Designing a Minibinder Against a Bradyrhizobium Neutral Endopeptidase

The target is a neutral endopeptidase from Bradyrhizobium, possibly just one domain of it.

Target sequence: MSDPVSTIFEKASVKQGTEMTEAILSIDAFIEGNNQRAPLQIIVFAPERTDQSEYACLVRAPSLLGPDKLIYGIDQEQAKSLAIGFVKRLLKDKRLVDGSGKALKF

Starting binder, 63 residues: MSAEKALKIYKELRKEYPGMFEDAIEELEEMAEEGEEIEIEEVINYSDDKYNFYRFVKKYLNQ

Predicted structure:
């Protein structure tokens, strides 16, 4: 029996029970390969302060990551840039298409 | 650290981030066959994100 991870708010500073209200990137697409299309949803939320000196963006990509991930930066712009870069690397070498099968560029 | 140890860490990272670290793993496999030593952050610019790098790896470094 696994314990609930009630210390999540300590690791994510205040993210447990806190809902991010603004997305800065939203991808709703498919990953195509071998005659199959797997649905893909990615959301990156706006950077929020995690303490006095850092910011973090929450990255939600359930099919690729499972749990949400935090990408940190020294300020809002760096957190945003690093979070978007993280998504680009996660999608490297993947073929993204829309519902009609048209290739998407990201 | 040994390339073999770094390889084990990157394979754990790949489980957490599927598909993301494949280039680093390929390079580390070659280096491990040669018995090379490496600092874990030296393998292919796997993130361009040195700010978060140790947050990605920290839990695997103490195993």
């Amino acid at each position: 029996m696994s314990d609930p991870v009630s210390t999540i708010f300590e690791k994510a500073s205040v993210k447990q029970g806190t809902e991010m209200t603004e997305a800065i990137l939203s991808i709703d697409a498919f990953i195509e390969g071998n005659n199959q299309r797997a649905p893909l949803q990615i959301i990156v939320f706006a950077p929020e302060r995690t303490d006095q000196s850092e910011y973090a963006c929450l990255v939600r990509a359930p099919s690729l990551l499972g749990p949400d991930k935090l990408i940190y930066g020294i300020d809002q712009e760096q957190a945003k840039s690093l979070a978007i870069g993280f998504v680009k690397r996660l999608l490297k070498d993947k073929r993204l298409v829309d519902g009609s099968g048209k290739a998407l560029k990201f | 650290m040994s390339a073999e140890k770094a390889l084990k860490i990157y394979k754990e990272l790949r489980k957490e981030y599927p598909g993301m670290f494949e280039d680093a793993i390929e390079e580390l496999e070659e280096m491990a066959e040669e018995g090379e030593e490496i600092e874990i952050e030296e393998v292919i610019n796997y993130s361009d994100d040195k700010y978060n790098f140790y947050r990605f790896v920290k839990k695997y470094l103490n195993q």

The site on the target spans strand residues Glu54 and Lys69 through Gly73, Ile74 in a loop, and helical residues Leu64, Leu65, Gln78, Leu82, Phe86, Arg89 and Leu90. The binder approaches it mainly with its fourth helix, the loop before that helix, and the stretch where its first helix ends.

Every structure and effect here is computed rather than measured, by comparing how a model rates predicted interfaces. Each design is made from the best so far, the incumbent, and judged against it.

Q: The binder's Asp48, in a loop, only grazes the target's Arg89. What does Asp48→Glu do?

A: The design is less likely to bind, by the model. The longer glutamate does form a salt bridge with Arg89, while the binder's Phe56 shifts from the target's Ile71 to Tyr72. An exposed salt bridge often earns little, and perhaps this one cannot pay for the rearrangement. The starting design remains the incumbent.

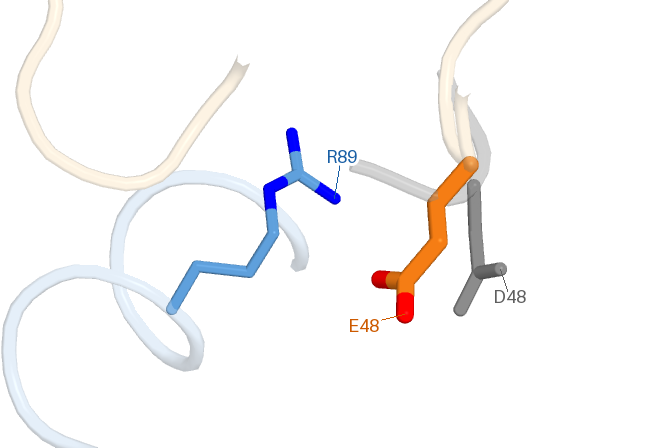
Asp48→Glu beside the target's Arg89, with the old side chain gray, the new one orange and the target's residues blue. Dashes in these pictures mark polar contacts in a single prediction; a bond that most other predictions lack is treated as absent in the text.

Q: Ala6, in the binder's first helix, has no consistent contact with the target. How does Ala6→Val fare?

A: The model finds this design more likely to bind, and it becomes the incumbent. Val6 does not engage the target either, but the binder's Asp48 now rests against the target's Arg89, and its Tyr51 against Gln78. The larger hydrophobic side chain may adjust the binder's own packing and so position the interface indirectly.

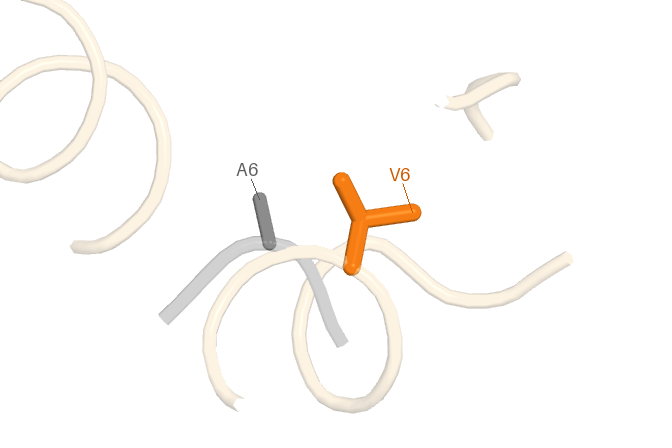
Ala6→Val, with no target residue near enough to draw.

Q: The binder's Asp49, in the loop before the fourth helix, lies against the target's Leu82. What follows from Asp49→Tyr?

A: Binding becomes far less likely, by the model, which cannot place the binder with confidence. An aromatic ring seems a natural partner for leucine, but an aspartate just before a helix often stabilizes its first turn, and tyrosine may forfeit that support. Asp49 stays.

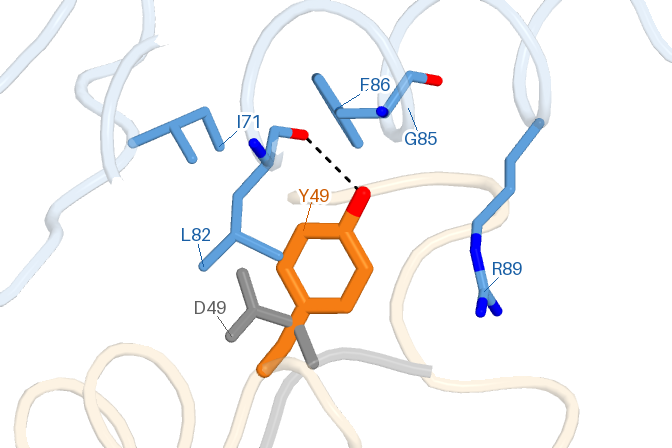
Asp49→Tyr among the target's Ile71, Leu82, Phe86 and Arg89.

Q: What about Lys5→Glu, which reverses a charge in the binder's first helix at a position with no lasting target contact?

A: This design is much less likely to bind, by the model, and is set aside. Glu5 makes no steady contact, yet the binder's Pro18 loses the target's Leu90, and its Tyr51 loses Gln78 and Leu82. The effect looks indirect, possibly through altered charge interactions within the binder.

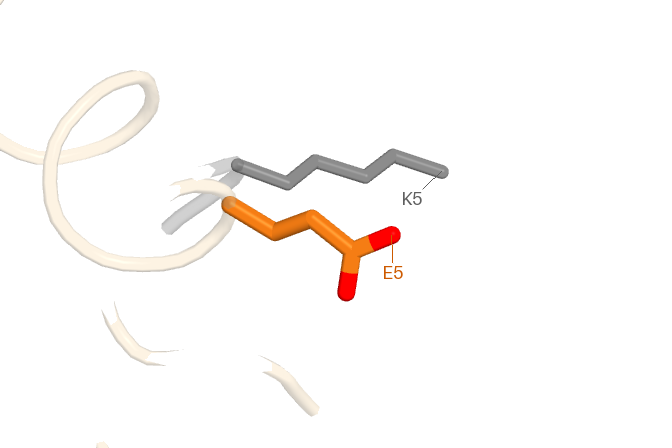
Lys5→Glu, with the old binder overlaid on the new pose and no target residue close enough to show.

Q: Arg55, on the binder's fourth helix, forms a salt bridge with the target's Glu54 and leans on Tyr72. Where does Arg55→Leu lead?

A: To a design the model considers far less likely to bind, with no dependable pose. Arginine can lay its long side chain along an aromatic ring while pairing its charged tip with an acid. Leucine offers only hydrophobic contact, which probably explains the drop. The arginine is kept.

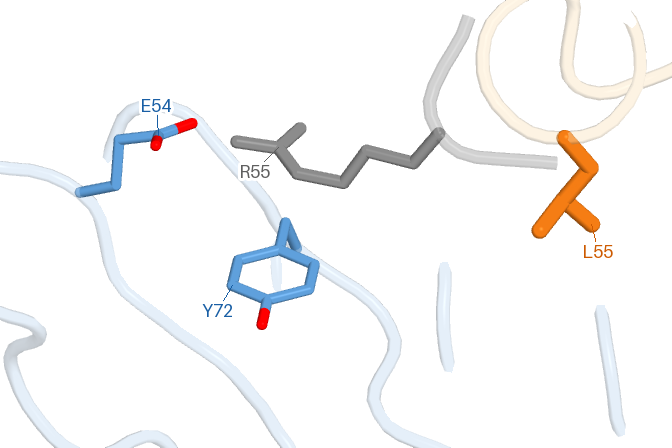
Arg55→Leu, superposed on the earlier design's pose, with the target's Glu54 and Tyr72.

Q: Tyr51, on the same binder helix, hydrogen-bonds to the target's Glu54 and nestles against it and Tyr72, Gly73, Ile74, Gln78 and Leu82. What happens with Tyr51→Trp?

A: The modelled likelihood of binding falls sharply, and no reliable complex emerges. Tryptophan is still aromatic, but it is wider and carries its hydrogen-bond donor in a different place. The pocket seems to need tyrosine's particular shape and hydroxyl. The incumbent stands.

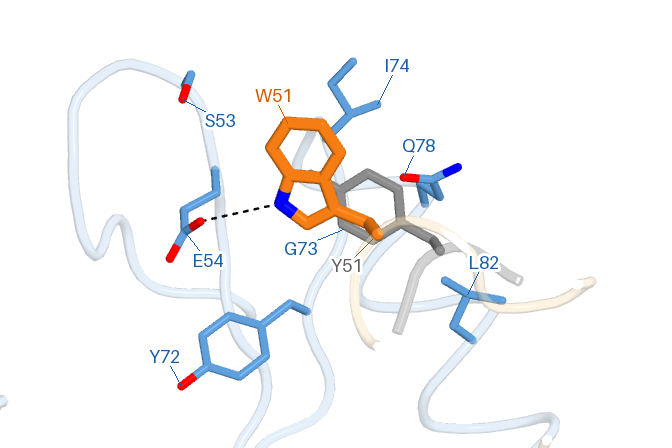
Tyr51→Trp amid the target's Glu54, Tyr72, Gly73, Ile74, Gln78 and Leu82.

Q: Farther along the binder's fourth helix, Lys59 has no regular partner on the target. What is the effect of Lys59→Glu?

A: By the model, the design is less likely to bind, so Lys59 remains. The glutamate finds no partner either. Elsewhere, the binder's Asp48 parts from the target's Arg89, and its Tyr51 from Gln78 and Leu82. A negative charge near a helix's C-terminal end is generally unfavorable, and might unsettle this one.

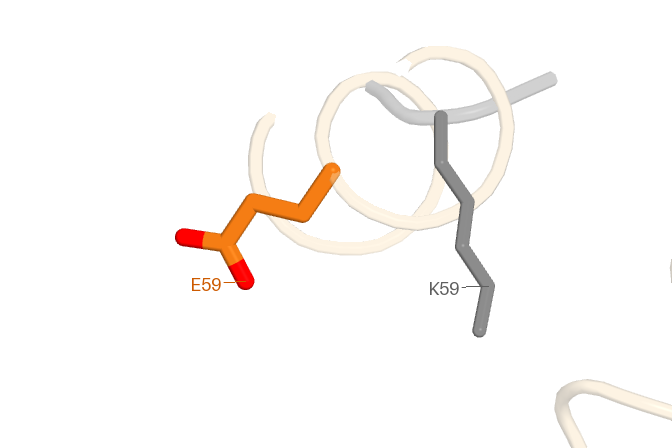
Lys59→Glu, with the old binder placed on the new pose and no target residue in drawing range.

Q: The binder's Tyr17, in the loop after the first helix, sits against the target's Lys69 and Phe86. How does Tyr17→Trp compare?

A: It is more likely to bind, by the model, and takes over as the incumbent, carrying Val6 with it. Trp17 keeps Lys69 and Phe86 and also reaches the target's Ile71. The broader ring probably covers more of the hydrophobic surface between the target's strand and helix. Notice that the same exchange fares poorly at binder position 51, so the surroundings decide its value.

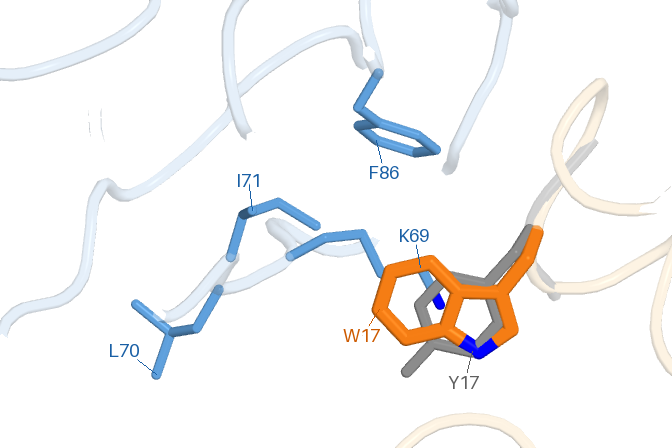
Tyr17→Trp next to the target's Lys69, Leu70, Ile71 and Phe86.

Q: With Trp17 in place, the binder's Asp49 still touches the target's Leu82. What does Asp49→Tyr do in this setting?

A: Again the model makes binding far less likely, though this time it yields a pose. Tyr49 lies against the target's Leu82 and Phe86 and hydrogen-bonds to their backbone, and the binder's Arg55 gains a hydrogen bond to Tyr72. However, the binder's Pro18 loses the target's Leu65 and Leu90, and its Asp48 loses Arg89. Both attempts suggest that a bulky ring in this loop disturbs the wider fit. The substitution is dropped.

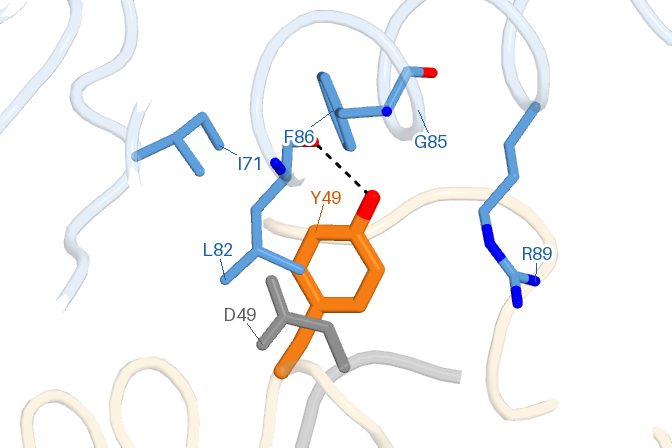
Asp49→Tyr in the Trp17 binder, with the target's Ile71, Leu82, Phe86 and Arg89.

Q: Ile40, in the binder's third helix, makes no sustained contact with the target. What comes of Ile40→Leu?

A: A design much less likely to bind, by the model, which leaves the incumbent in place. Leu40 also stays off the target, and the contacts offer no explanation. The two side chains branch differently, so the binder's internal packing may be involved.

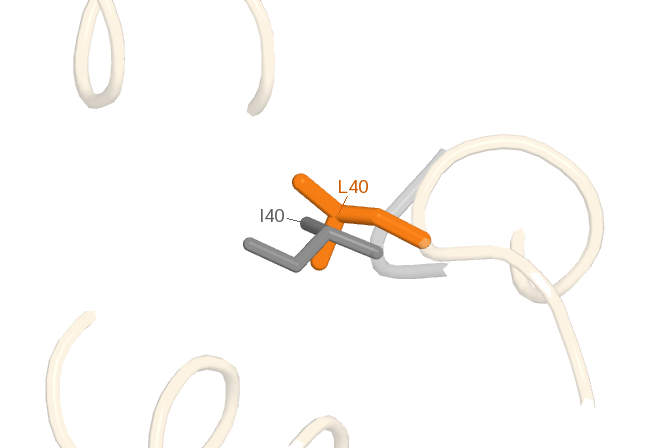
Ile40→Leu, too far from the target for any of its residues to appear.

Q: The binder's Glu39 sits in a loop, without a steady target partner. How does the model respond to Glu39→Asp?

A: It rates binding as far less likely and settles on no trustworthy pose. The charge is unchanged and the side chain only a little shorter, so the interface contacts do not account for this. Glu39 is retained.

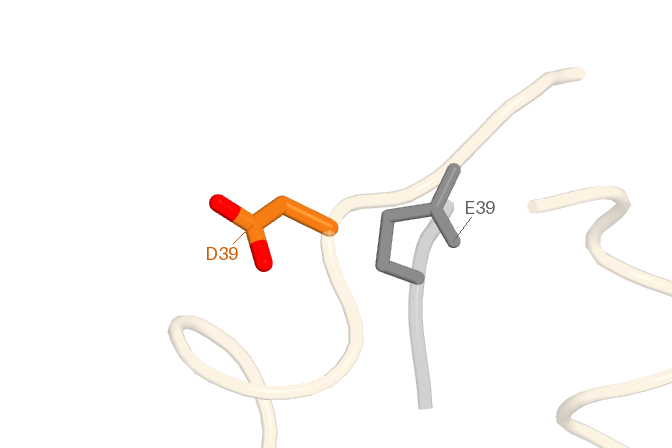
Glu39→Asp, laid over the earlier design's pose, with no target residue nearby to draw.

Q: Pro18, in a binder loop, rests on the target's Leu65 and Leu90. What results from Pro18→Trp?

A: The chance of binding drops steeply, by the model. Trp18 keeps both leucines and adds the target's Leu64. The binder's Asp23 gains a salt bridge with the target's Lys92 and its Arg55 presses against Glu54, while its Phe56 loses Ile71. Proline's rigidity may hold the loop in a useful shape that the added contacts cannot replace. Pro18 stays.

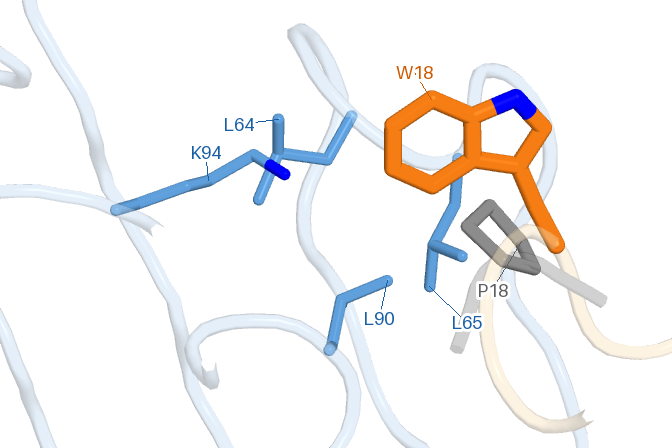
Pro18→Trp near the target's Leu64, Leu65, Leu90 and Lys94.

Q: Return to the binder's Tyr51, bonded to the target's Glu54 and surrounded by Tyr72, Gly73, Ile74, Gln78 and Leu82. What about Tyr51→Leu?

A: This design is far less likely to bind, by the model, and its placement is uncertain. Leucine is shorter, lacks a flat ring and cannot hydrogen-bond to Glu54 with its side chain. Hydrophobicity alone appears insufficient for this pocket, and the tyrosine remains.

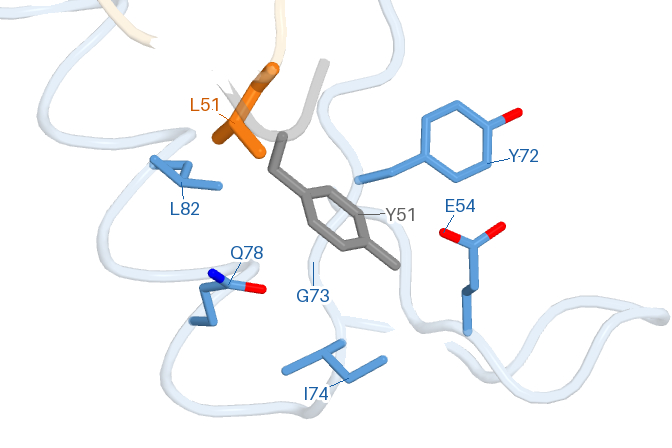
Tyr51→Leu, set on the earlier design's pose, with the target's Glu54, Tyr72, Gly73, Ile74, Gln78 and Leu82.

Q: Glu4, early in the binder's first helix, has no consistent target contact. What does the charge reversal Glu4→Lys bring?

A: A large fall in the modelled likelihood of binding, with no convincing pose, so it is not kept. The contacts give no reason. Acidic residues generally suit a helix's N-terminal end, and lysine may weaken it. Since reversals in both directions have fared badly, net charge alone is an unlikely explanation.

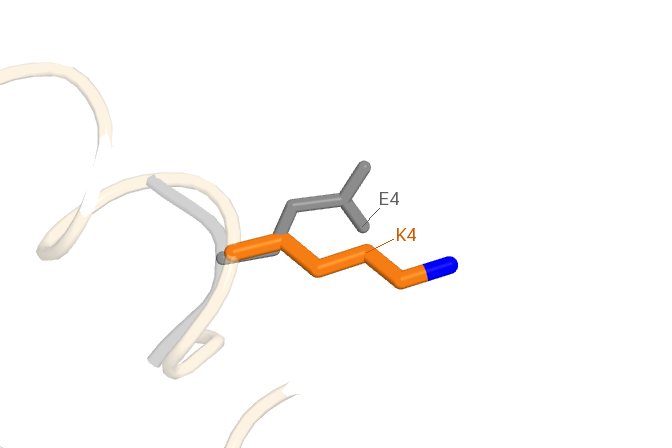
Glu4→Lys, mapped onto the earlier design's pose, with no target residue close enough to include.

Q: The binder's Lys50 lies in the fourth helix between interface residues, but does not steadily touch the target. How does Lys50→Ala turn out?

A: The model judges it much less likely to bind and cannot dock it confidently. Alanine usually suits a helix, and no direct contact is removed, so the cause is unclear. The incumbent is unchanged.

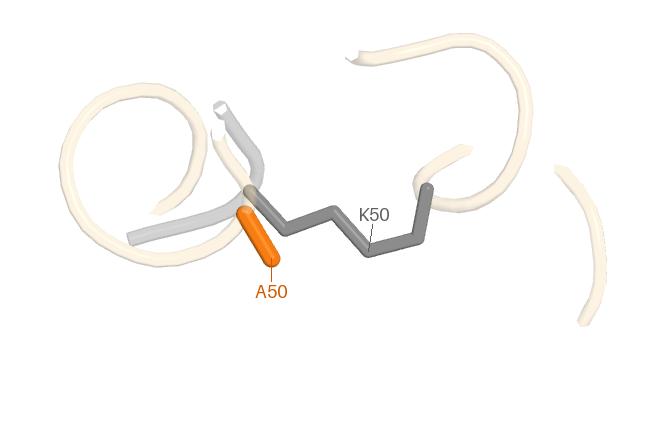
Lys50→Ala, with no target residue within drawing distance.

Q: The binder's Lys5 still has no regular target contact. What does Lys5→Glu do alongside Trp17?

A: As before, binding is far less likely by the model, and now there is no credible pose. The repeat supports an indirect role for this lysine, though it does not reveal the mechanism. Lys5 is kept.

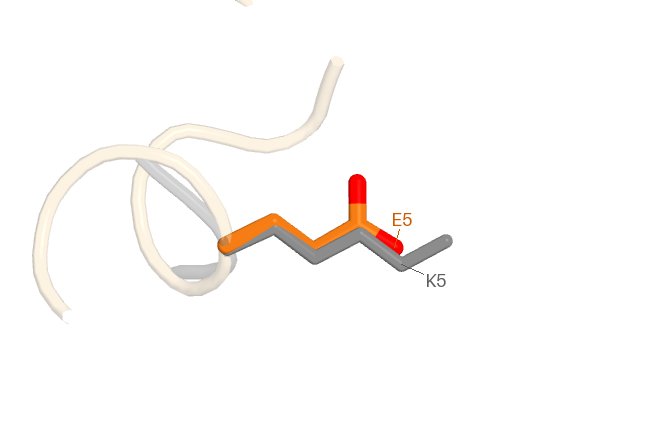
Lys5→Glu, overlaid on the earlier design's pose, with no target residue near enough to show.

Q: The binder's Tyr51 gives a hydrogen bond to the target's Glu54 from its pocket by Tyr72, Ile74 and Leu82. What happens with Tyr51→Arg?

A: The design is far less likely to bind, by the model, which finds no secure placement. Arginine could in principle pair with Glu54, but it is flexible and brings a charge into a partly hydrophobic pocket. With tryptophan and leucine also disfavored, the pocket seems to want both the ring and its hydroxyl. Tyr51 stays.

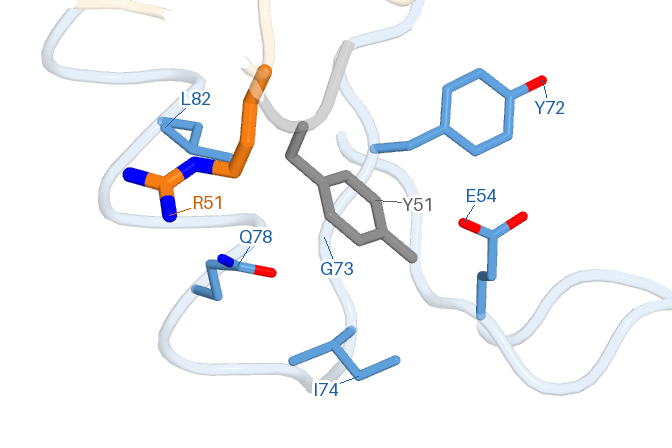
Tyr51→Arg, superposed on the earlier design's pose, with the target's Glu54, Tyr72, Gly73, Ile74, Gln78 and Leu82.

Q: Asn52, on the binder's fourth helix, touches the target's Tyr72 and hydrogen-bonds to its backbone. What is the outcome of Asn52→Thr?

A: Binding is much less likely, by the model, and the pose is unresolved. Asparagine's amide is well suited to the exposed backbone of a strand. Threonine is polar too, but probably too short to make the same bond, and its branching is less comfortable in a helix. Asn52 remains.

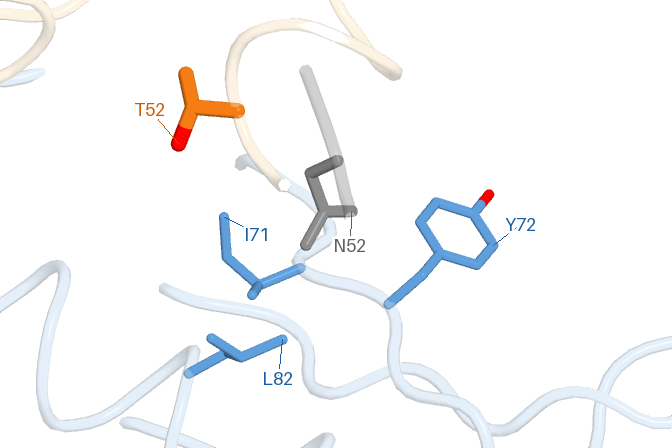
Asn52→Thr facing the target's Ile71, Tyr72 and Leu82.

The best design overall carries Ala6→Val/Tyr17→Trp. By the model, it is far more likely to bind than the starting design, and its interface is predicted with confidence.

Final binder: MSAEKVLKIYKELRKEWPGMFEDAIEELEEMAEEGEEIEIEEVINYSDDKYNFYRFVKKYLNQ

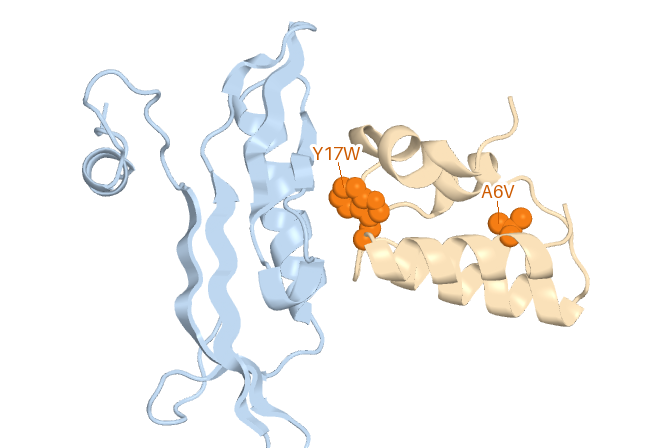
The whole final complex, with the target pale blue, the binder pale orange and the side chains that differ from the start as orange spheres.

What, then, does this target want? Along its strands, the predictions favor precise polar partners from the binder's fourth helix: Tyr51 filling the pocket and bonding to the target's Glu54, Asn52 meeting the backbone of Tyr72, and Arg55 pairing with Glu54 while lying against Tyr72. The binder's Phe56 covers the target's Ile71 nearby, although it was never varied.

On the neighboring hydrophobic surface, they favor a broad aromatic at binder position 17, spanning the target's Lys69, Ile71 and Phe86, and a compact proline at 18 against Leu65 and Leu90. The binder's Glu16, paired with the target's Lys69, and Met20, against Phe86 and Arg89, complete this patch but are also untested. Short aspartates are preferred at binder positions 48 and 49, and valine at 6, away from the interface.

The predictions discourage bulky rings at binder positions 18 and 49, even when they add contacts, and every tested replacement at 51, 52 and 55. They also warn against assuming that a residue off the interface is free to change, since the substitutions at binder positions 4, 5, 39, 40, 50 and 59 all make binding less likely in the model.